# A nanobody against a Halogeometricum oxidoreductase domain

The surface this nanobody covers is a patchwork of short helices, strands and connecting loops. It belongs to an oxidoreductase molybdopterin binding domain-containing protein from Halogeometricum.

Target sequence: MAQAPTADWGITVVGERQHTVRADDVTEATLTTGRVRVSCASGDRYDATWRGVGVGDLLDGASPPAETTHLVFESDSGYAACVPVGDAIGGLVAVERDGEALAEDESYATRFVAPGVDGARFVKGVERIRALSLPPEADPTEYENLDLDSPEYEKTDA

Starting nanobody: QVQLQESGGGLVQAGGSLRLSCAGSGRILSTNYIAWFRQAPGKEREFVSSIFRLGGSTVYRDSVKGRFTIARDNAANAVYLQMNSLKPEDTAVYYCAALSSEELEWYWGQGTQVTVSS

The two are predicted to dock like this:
């Protein structure tokens, strides 16, 4: 099996500045571990232990605007989720699940996960995180693209 | 052990101001992500504001933008939430919380009541 820590991934965080974190920038000292439940639209749920880069650390490097209300997590496939910043900041962009690199077991190397966030918004293959300042009347779903046909992006319960 | 203590809550008229304080043990407030959350009766706890640990950037829920200000004072080992132009809808118990970056877990204070009368 190929060496997972050398998988070619990068995450560009866009605030008032751009900040890119690549696989080569990550050491064990910079990784965060957390147990997060994935809730699928099918009603199936599973818990896993995820390890990755904390969303807060990623944002800190990009100097998010003070009025940031939401983060948009985007994949290279165009899948995009818009998550309230309060929900997202407690999460991480995972590179490992249950002690195994995602790149060794999956078609993607990274995945956003966070406690209390719907599984449809756990974006796989995260390439970009954009900080948005939405006014109260804005509809955050207008910044999403959850239409991609993938079983792993299960619809949320209605 | 992470220990957080909120203070500064109380009863205030609509349009008034309050400043909440969060004190923490050791260096917890200077080395972790700190956020304020609130919980109104019968509702789920909701995010209000946070301040980032490295760059000092701040974020706010949309309903409090322009009215609330979070600030960190490392010399006093405290984080503050200045609340201006208060509305009855801001009535809630306000909690200070610190996020442990090693375990991805929030540690909570005991809460302080804010009541805004019309």
């Amino acid at each position: 099996m190929a060496q997972a820590p050398t998988a070619d991934w990068g995450i560009t965080v866009v605030g008032e500045r751009q900040h890119t974190v690549r696989a080569d920038d990550v050491t064990e000292a910079t990784l965060t571990t957390g147990r997060v439940r994935v809730s699928c639209a099918s009603g199936d749920r599973y818990d896993a232990t995820w390890r990755g880069v904390g969303v807060g650390d990623l944002l800190d490097g990009a100097s998010p605007p003070a009025e940031t209300t939401h983060l948009v997590f985007e994949s290279d496939s165009g899948y995009a989720a818009c998550v309230p910043v309060g929900d997202a900041i407690g999460g991480l962009v995972a590179v490992e699940r249950d002690g195994e690199a995602l790149a060794e077991d999956e078609s993607y190397a990274t995945r956003f996960v966070a406690p209390g966030v719907d599984g449809a918004r756990f974006v796989k293959g995260v390439e970009r995180i954009r900080a948005l300042s939405l006014p109260p009347e804005a509809d955050p779903t207008e910044y999403e693209n959850l239409d991609l046909d993938s079983p792993e992006y299960e619809k949320t319960d209605a | 052990q992470v220990q957080l203590q909120e203070s500064g809550g109380g009863l205030v008229q609509a349009g008034g101001s309050l400043r909440l304080s969060c004190a923490g043990s050791g260096r917890i407030l200077s080395t972790n992500y700190i956020a304020w959350f609130r919980q109104a009766p019968g509702k789920e706890r909701e995010f209000v504001s946070s301040i980032f640990r490295l760059g000092g950037s701040t974020v706010y829920r949309d309903s409090v933008k322009g009215r609330f200000t979070i600030a960190r004072d490392n010399a006093a080992n405290a984080v503050y939430l200045q609340m201006n132009s208060l509305k009855p809808e801001d009535t809630a118990v306000y909690y200070c919380a610190a996020l442990s970056s090693e375990e991805l877990e929030w540690y909570w204070g005991q809460g302080t009541q804010v009541t805004v009368s019309s």

Every structure and binding change here is a computational prediction, with nothing observed experimentally. Residues are numbered sequentially along each chain, without an antibody numbering scheme. Each trial edits the parent sequence, meaning the best binder so far.

## CDR2 and CDR3

The first trial makes Ser57Tyr in CDR2. The starting design has no reliable placement on the target, so its residues have no assignable contacts. The edit is expected to reduce affinity. Placement stays uncertain, leaving no structural explanation.

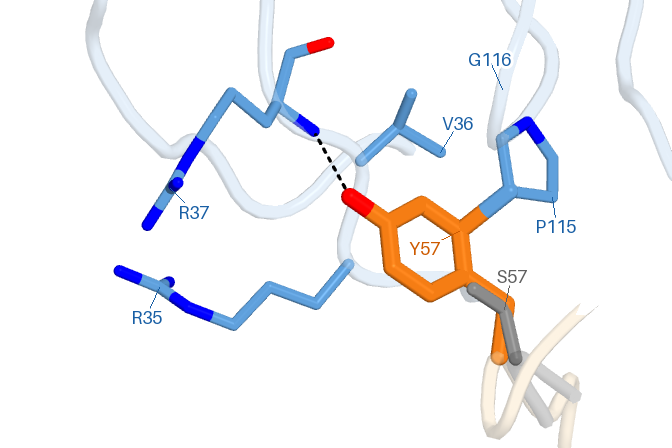
Ser57Tyr near target Arg35, Val36 and Arg37, with the old binder overlaid on the new pose, the old side chain gray, the new one orange and target residues blue. The close-ups each come from a single predicted structure, whose polar contacts are dashed; only those that persist from model to model count as bonds in the text.

Leu104Phe puts an aromatic ring in place of a CDR3 leucine whose partners are likewise unknown. It is inferior by the score, again without a dependable pose to interpret.

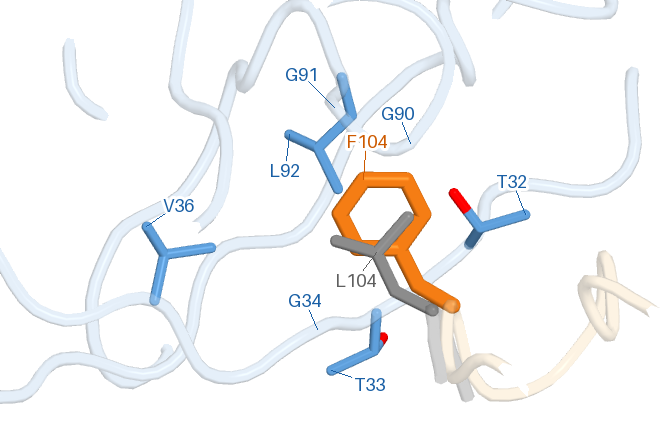
Leu104Phe near target Thr32 to Gly34 and Gly90 to Leu92.

Ser50Asn replaces a small CDR2 hydroxyl with a larger amide. Affinity is expected to fall, and the binder's position remains unresolved.

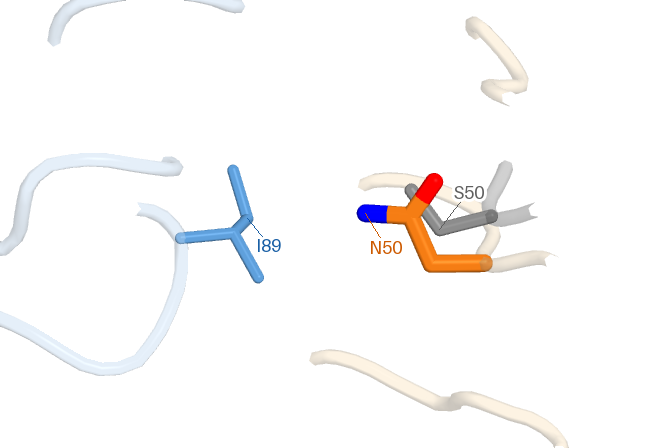
Ser50Asn beside target Ile89.

Gly55Ser adds a side chain to another CDR2 position with no defined partner. The result is far superior by the score and becomes the parent sequence. A credible pose emerges, in which Ser55 hydrogen-bonds to Asp60, on a target helix, through both backbone and side chain. A hydroxyl suits a carboxylate, and replacing flexible glycine may also steady the loop.

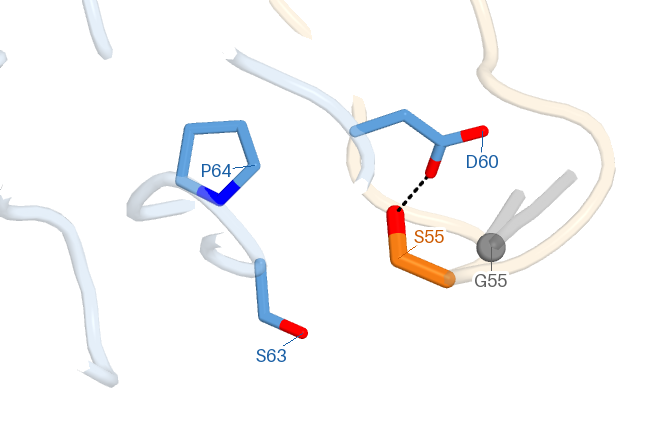
Gly55Ser with target Asp60, Ser63 and Pro64.

## The Asp60 helix and the Thr32 strand of the target

Leu54Arg + Leu104Gln changes two loops at once. Binder Leu54 rests against target Asp60 and bonds to it through the backbone, while binder Leu104 nestles among target Thr32, Gly34, Gly90, Gly91 and Leu92. The pair is expected to reduce affinity greatly, and the pose becomes unreliable. Polar glutamine may fit poorly where leucine packed, but neither edit is tested alone.

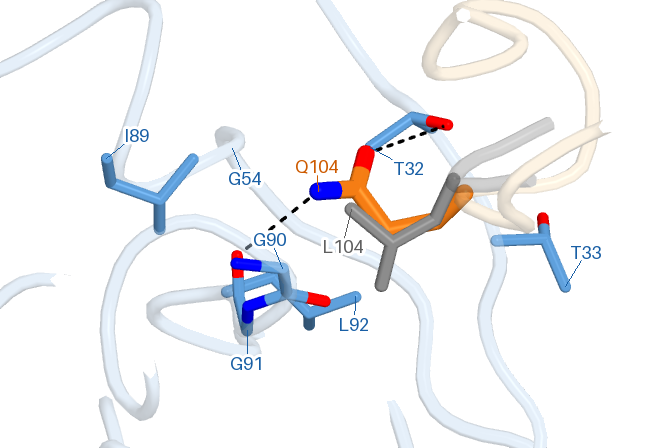
Leu104Gln among target Thr32, Thr33 and Ile89 to Leu92.

In Ser101Leu + Glu102Trp, the outgoing CDR3 serine makes a backbone hydrogen bond to target Thr32, and the glutamate only grazes target Leu31, Thr32 and Thr33. By the score, this variant is far inferior. No trustworthy placement remains, perhaps because the added bulk disturbs the loop's approach to the strand.

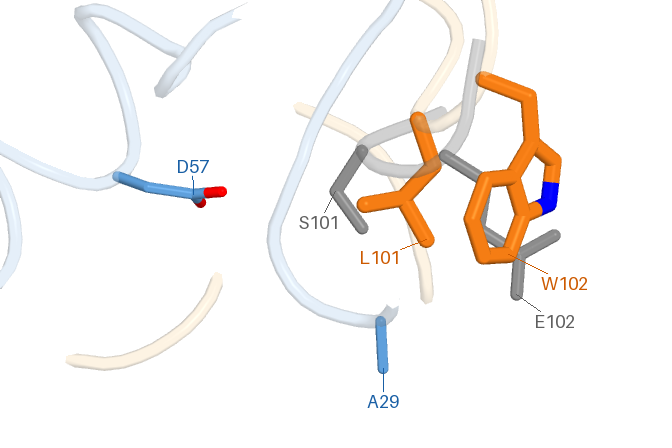
Ser101Leu + Glu102Trp with target Ala29 and Asp57.

Glu103Ile removes the charge from a residue that brushes target Thr32 and Thr33. It is expected to enhance affinity and is carried forward. Isoleucine touches the same threonines just as lightly, so contacts do not explain the gain. Shedding a negative charge may help against an acidic target.

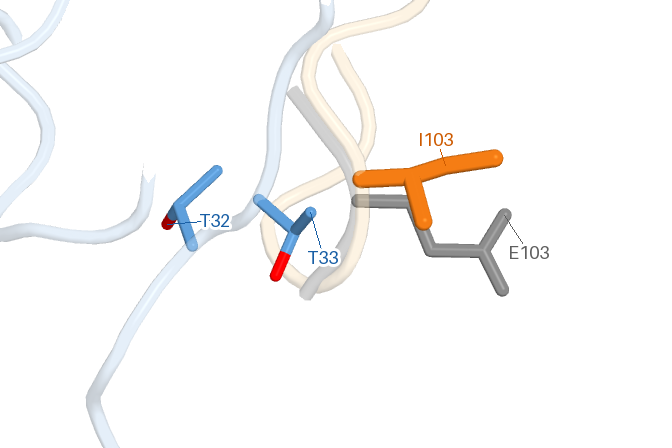
Glu103Ile beside target Thr32 and Thr33.

Phe52His alters a CDR2 ring that lies against target Leu59, Asp60 and Pro64. A large reduction in affinity is expected, and the binder loses its well-defined position. The smaller, more polar histidine probably cannot replace phenylalanine's hydrophobic packing.

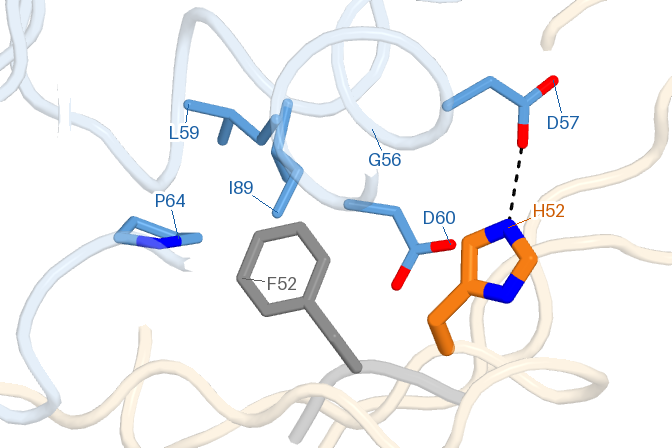
Phe52His with target Leu59, Asp60, Pro64 and Ile89.

Ser101Ile + Ile103Phe revisits the serine whose backbone bonds to target Thr32, together with the isoleucine that skims target Thr32 and Thr33. It proves far inferior by the score and cannot be placed reliably. Both trials that enlarge binder residue 101 fare badly, which suggests a need for a small side chain, although each includes another edit.

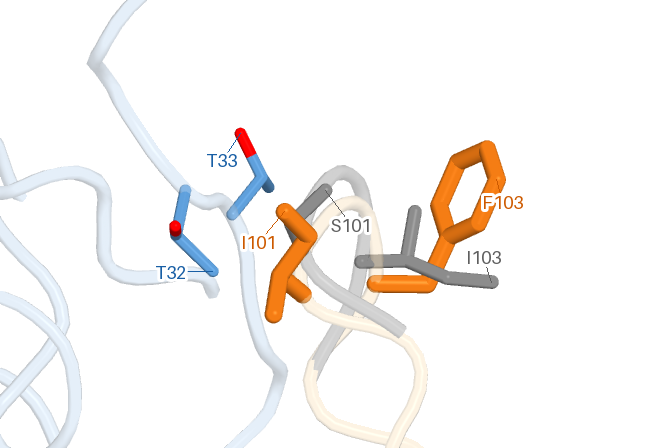
Ser101Ile + Ile103Phe beside target Thr32 and Thr33.

## CDR1 and CDR2 at the target's aspartates

Tyr33His + Leu54Asn edits two residues facing the helix. In CDR1, Tyr33 packs against target Gly56 and Asp57, hydrogen-bonding to their backbones and to the aspartate side chain. Binder Leu54 offers a backbone hydrogen bond to target Asp60. Together the edits are expected to enhance affinity greatly, and both enter the parent sequence.

His33 keeps a bond to target Asp57 and lies against target Gly56 and Asp60. Asn54 retains the backbone bond to Asp60 and adds a side-chain bond and packing. Nearby, binder Ser55 settles against that aspartate and binder Ser57 against target Ser63. Compact hydrogen-bond donors seem to let the loops fit this acidic helix more closely, though the credit cannot be divided between the edits.

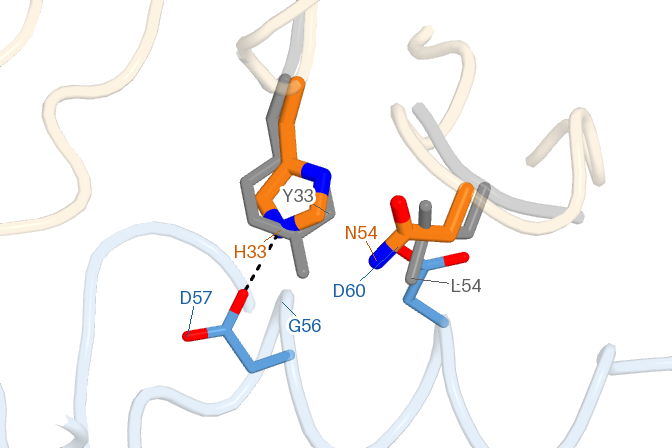
Tyr33His + Leu54Asn with target Gly56, Asp57 and Asp60.

Ser50Phe + Ser55Gly replaces one serine that scarcely reaches target Ile89 and another that bonds to target Asp60. The combination is inferior by the score. Phe50 now presses on Ile89, but binder Phe47 loses that contact, and Gly55 has no stable partner. Binder Ser57 also leaves target Ser63. The lost bonds to Asp60 are a likely cost, and competition for Ile89 may add to it.

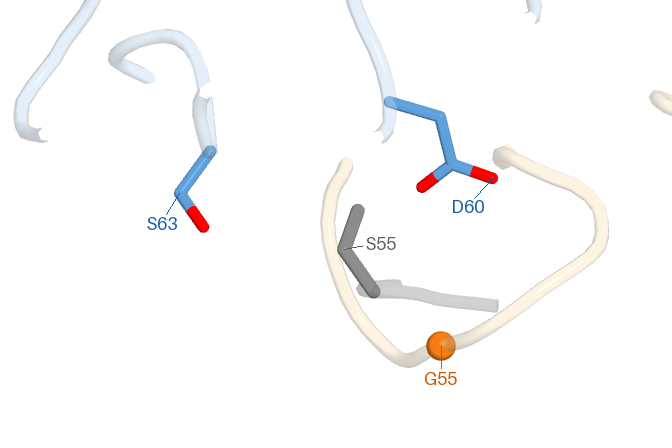
Ser55Gly near target Asp60 and Ser63.

Ser55Ala removes just the hydroxyl that bonds to target Asp60. This edit is expected to reduce affinity. Alanine preserves the backbone bond but gives up the side-chain bond and packing, while binder Phe52 and Ser57 lose touch with target Gly56 and Ser63, respectively. Serine's advantage therefore appears to depend on its hydroxyl, beyond any stiffening of the loop.

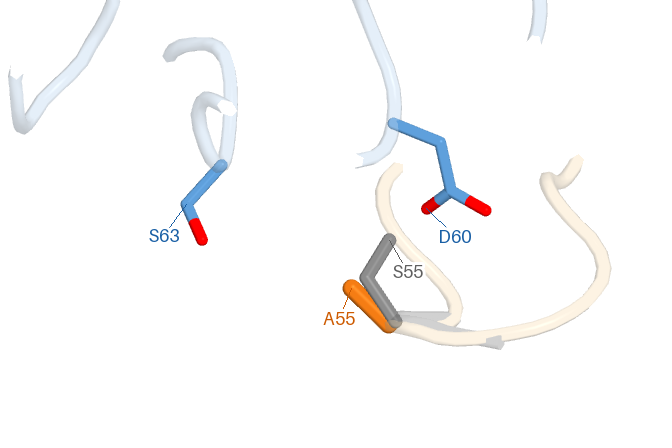
Ser55Ala near target Asp60 and Ser63.

## Along the strand and around the CDR2 turn

Ile103Phe, now on its own, replaces the isoleucine lightly touching target Thr32 and Thr33. The score is essentially unchanged, and the parent sequence stays. Phenylalanine packs against target Thr33, while binder Tyr60 loses contact with target Glu67. This tolerance points to Ser101Ile as the likely problem in the earlier pair, although the parent sequence has changed since then.

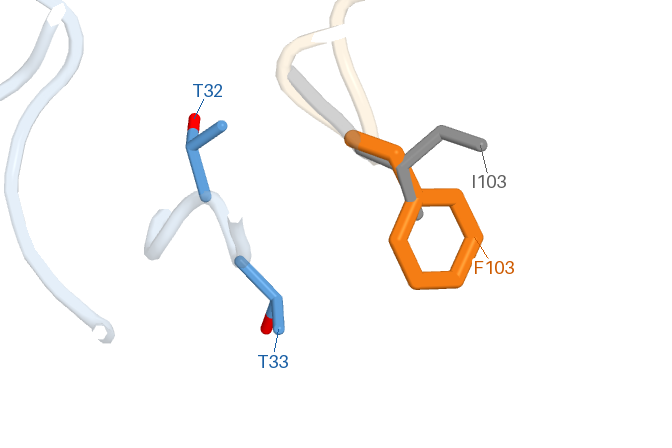
Ile103Phe beside target Thr32 and Thr33.

Gly56Leu enlarges a binder residue at the fringe of target Asp60. Expected affinity is about the same, and the edit is not kept. Leucine makes equally little contact, and there are small rearrangements elsewhere. Its side chain probably points away from the interface.

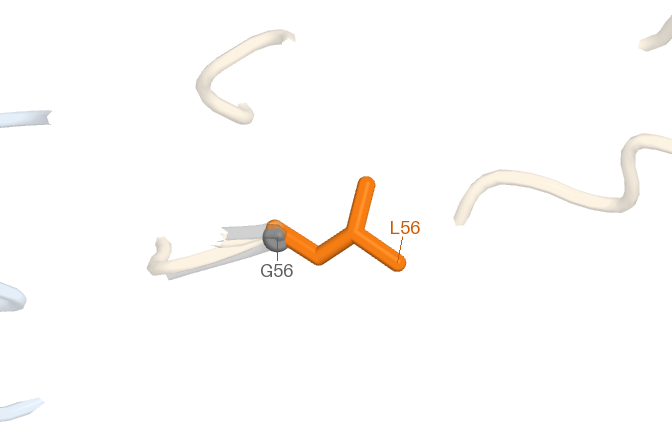
Gly56Leu, with no target residue near enough to draw.

Leu104Met changes the residue that sits among target Thr32, Gly34 and Gly90 to Leu92 and shares a backbone hydrogen bond with target Thr33. It comes out roughly level by the score, so leucine remains. Methionine keeps the bond and reaches target Val36 and Pro115, but gives up packing against Thr32. A flexible hydrophobic chain apparently serves as well as leucine, whereas the rigid phenylalanine tried on the starting design may fit less easily.

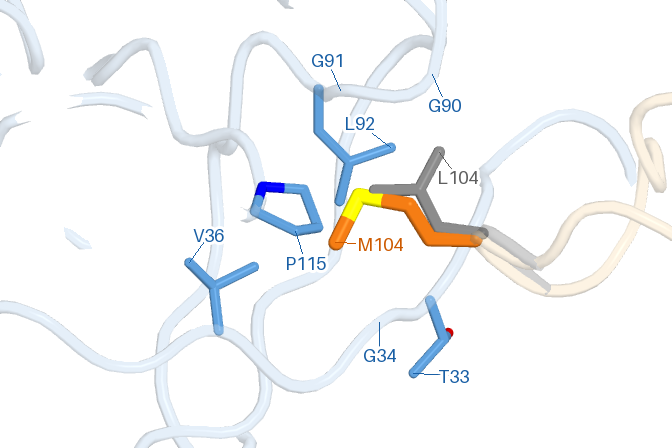
Leu104Met among target Thr33, Gly34, Val36, Gly90 to Leu92 and Pro115.

Ser50Asp + Ser55Arg puts charges in place of the serine near target Ile89 and the serine bonded to target Asp60. The pair is expected to reduce affinity sharply. Asp50 lies against hydrophobic Ile89, probably a poor setting for a carboxylate. Arg55 keeps the backbone bond and touches target Asp60 and Gly61, yet forms no salt bridge to replace serine's side-chain bond. Either edit could account for the loss.

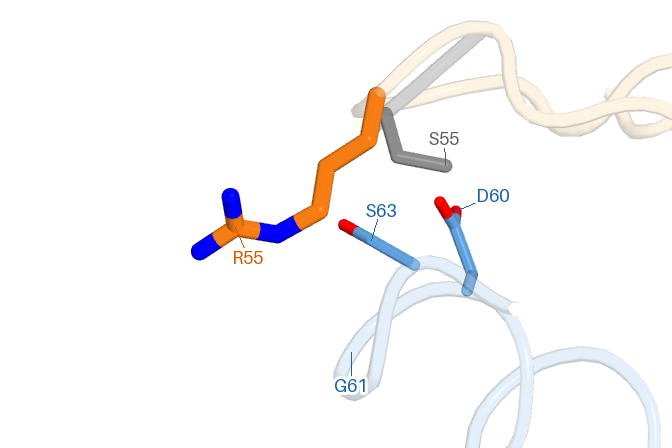
Ser55Arg with target Asp60, Gly61 and Ser63.

## The whole interface

The best design carries Tyr33His + Leu54Asn + Gly55Ser + Glu103Ile and is far superior to the start by the score.

Final nanobody: QVQLQESGGGLVQAGGSLRLSCAGSGRILSTNHIAWFRQAPGKEREFVSSIFRNSGSTVYRDSVKGRFTIARDNAANAVYLQMNSLKPEDTAVYYCAALSSEILEWYWGQGTQVTVSS

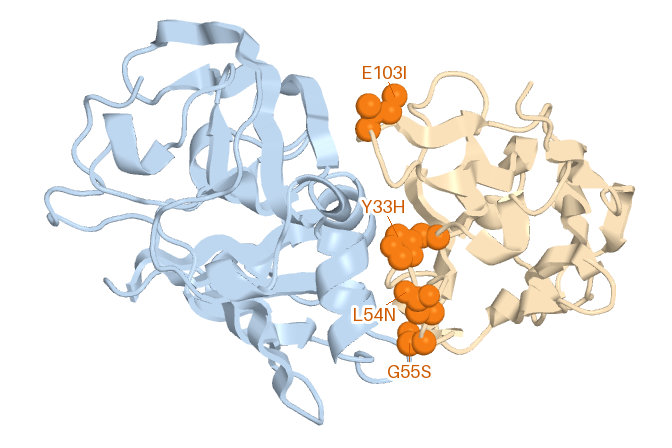
The final complex, with the target pale blue, the binder pale orange and side chains that differ from the start as orange spheres.

At the target's acidic helix, the predictions favor compact hydrogen-bond donors. Binder Asn54 and Ser55 engage target Asp60, while binder His33 bonds to target Asp57, which also forms a salt bridge with binder Arg53. Beside these polar contacts, binder position 52 is best served by its hydrophobic phenylalanine.

In CDR3, they favor backbone hydrogen bonds to target Thr32 and Thr33, probably a small residue at 101, an uncharged isoleucine or phenylalanine at 103, and leucine or methionine at 104. The binder's Trp106 and framework residues Phe47, Tyr60, Asp62 and Lys65 extend the modelled interface, though no edit tests them.

The predictions argue against removing the binder's Ser55 hydroxyl or putting histidine at 52. Less firmly, because the evidence comes from paired edits or uncertain poses, they also discourage enlarging Ser50 or Ser101, placing phenylalanine or glutamine at 104, and using arginine at 54 or 55 merely because the target is acidic.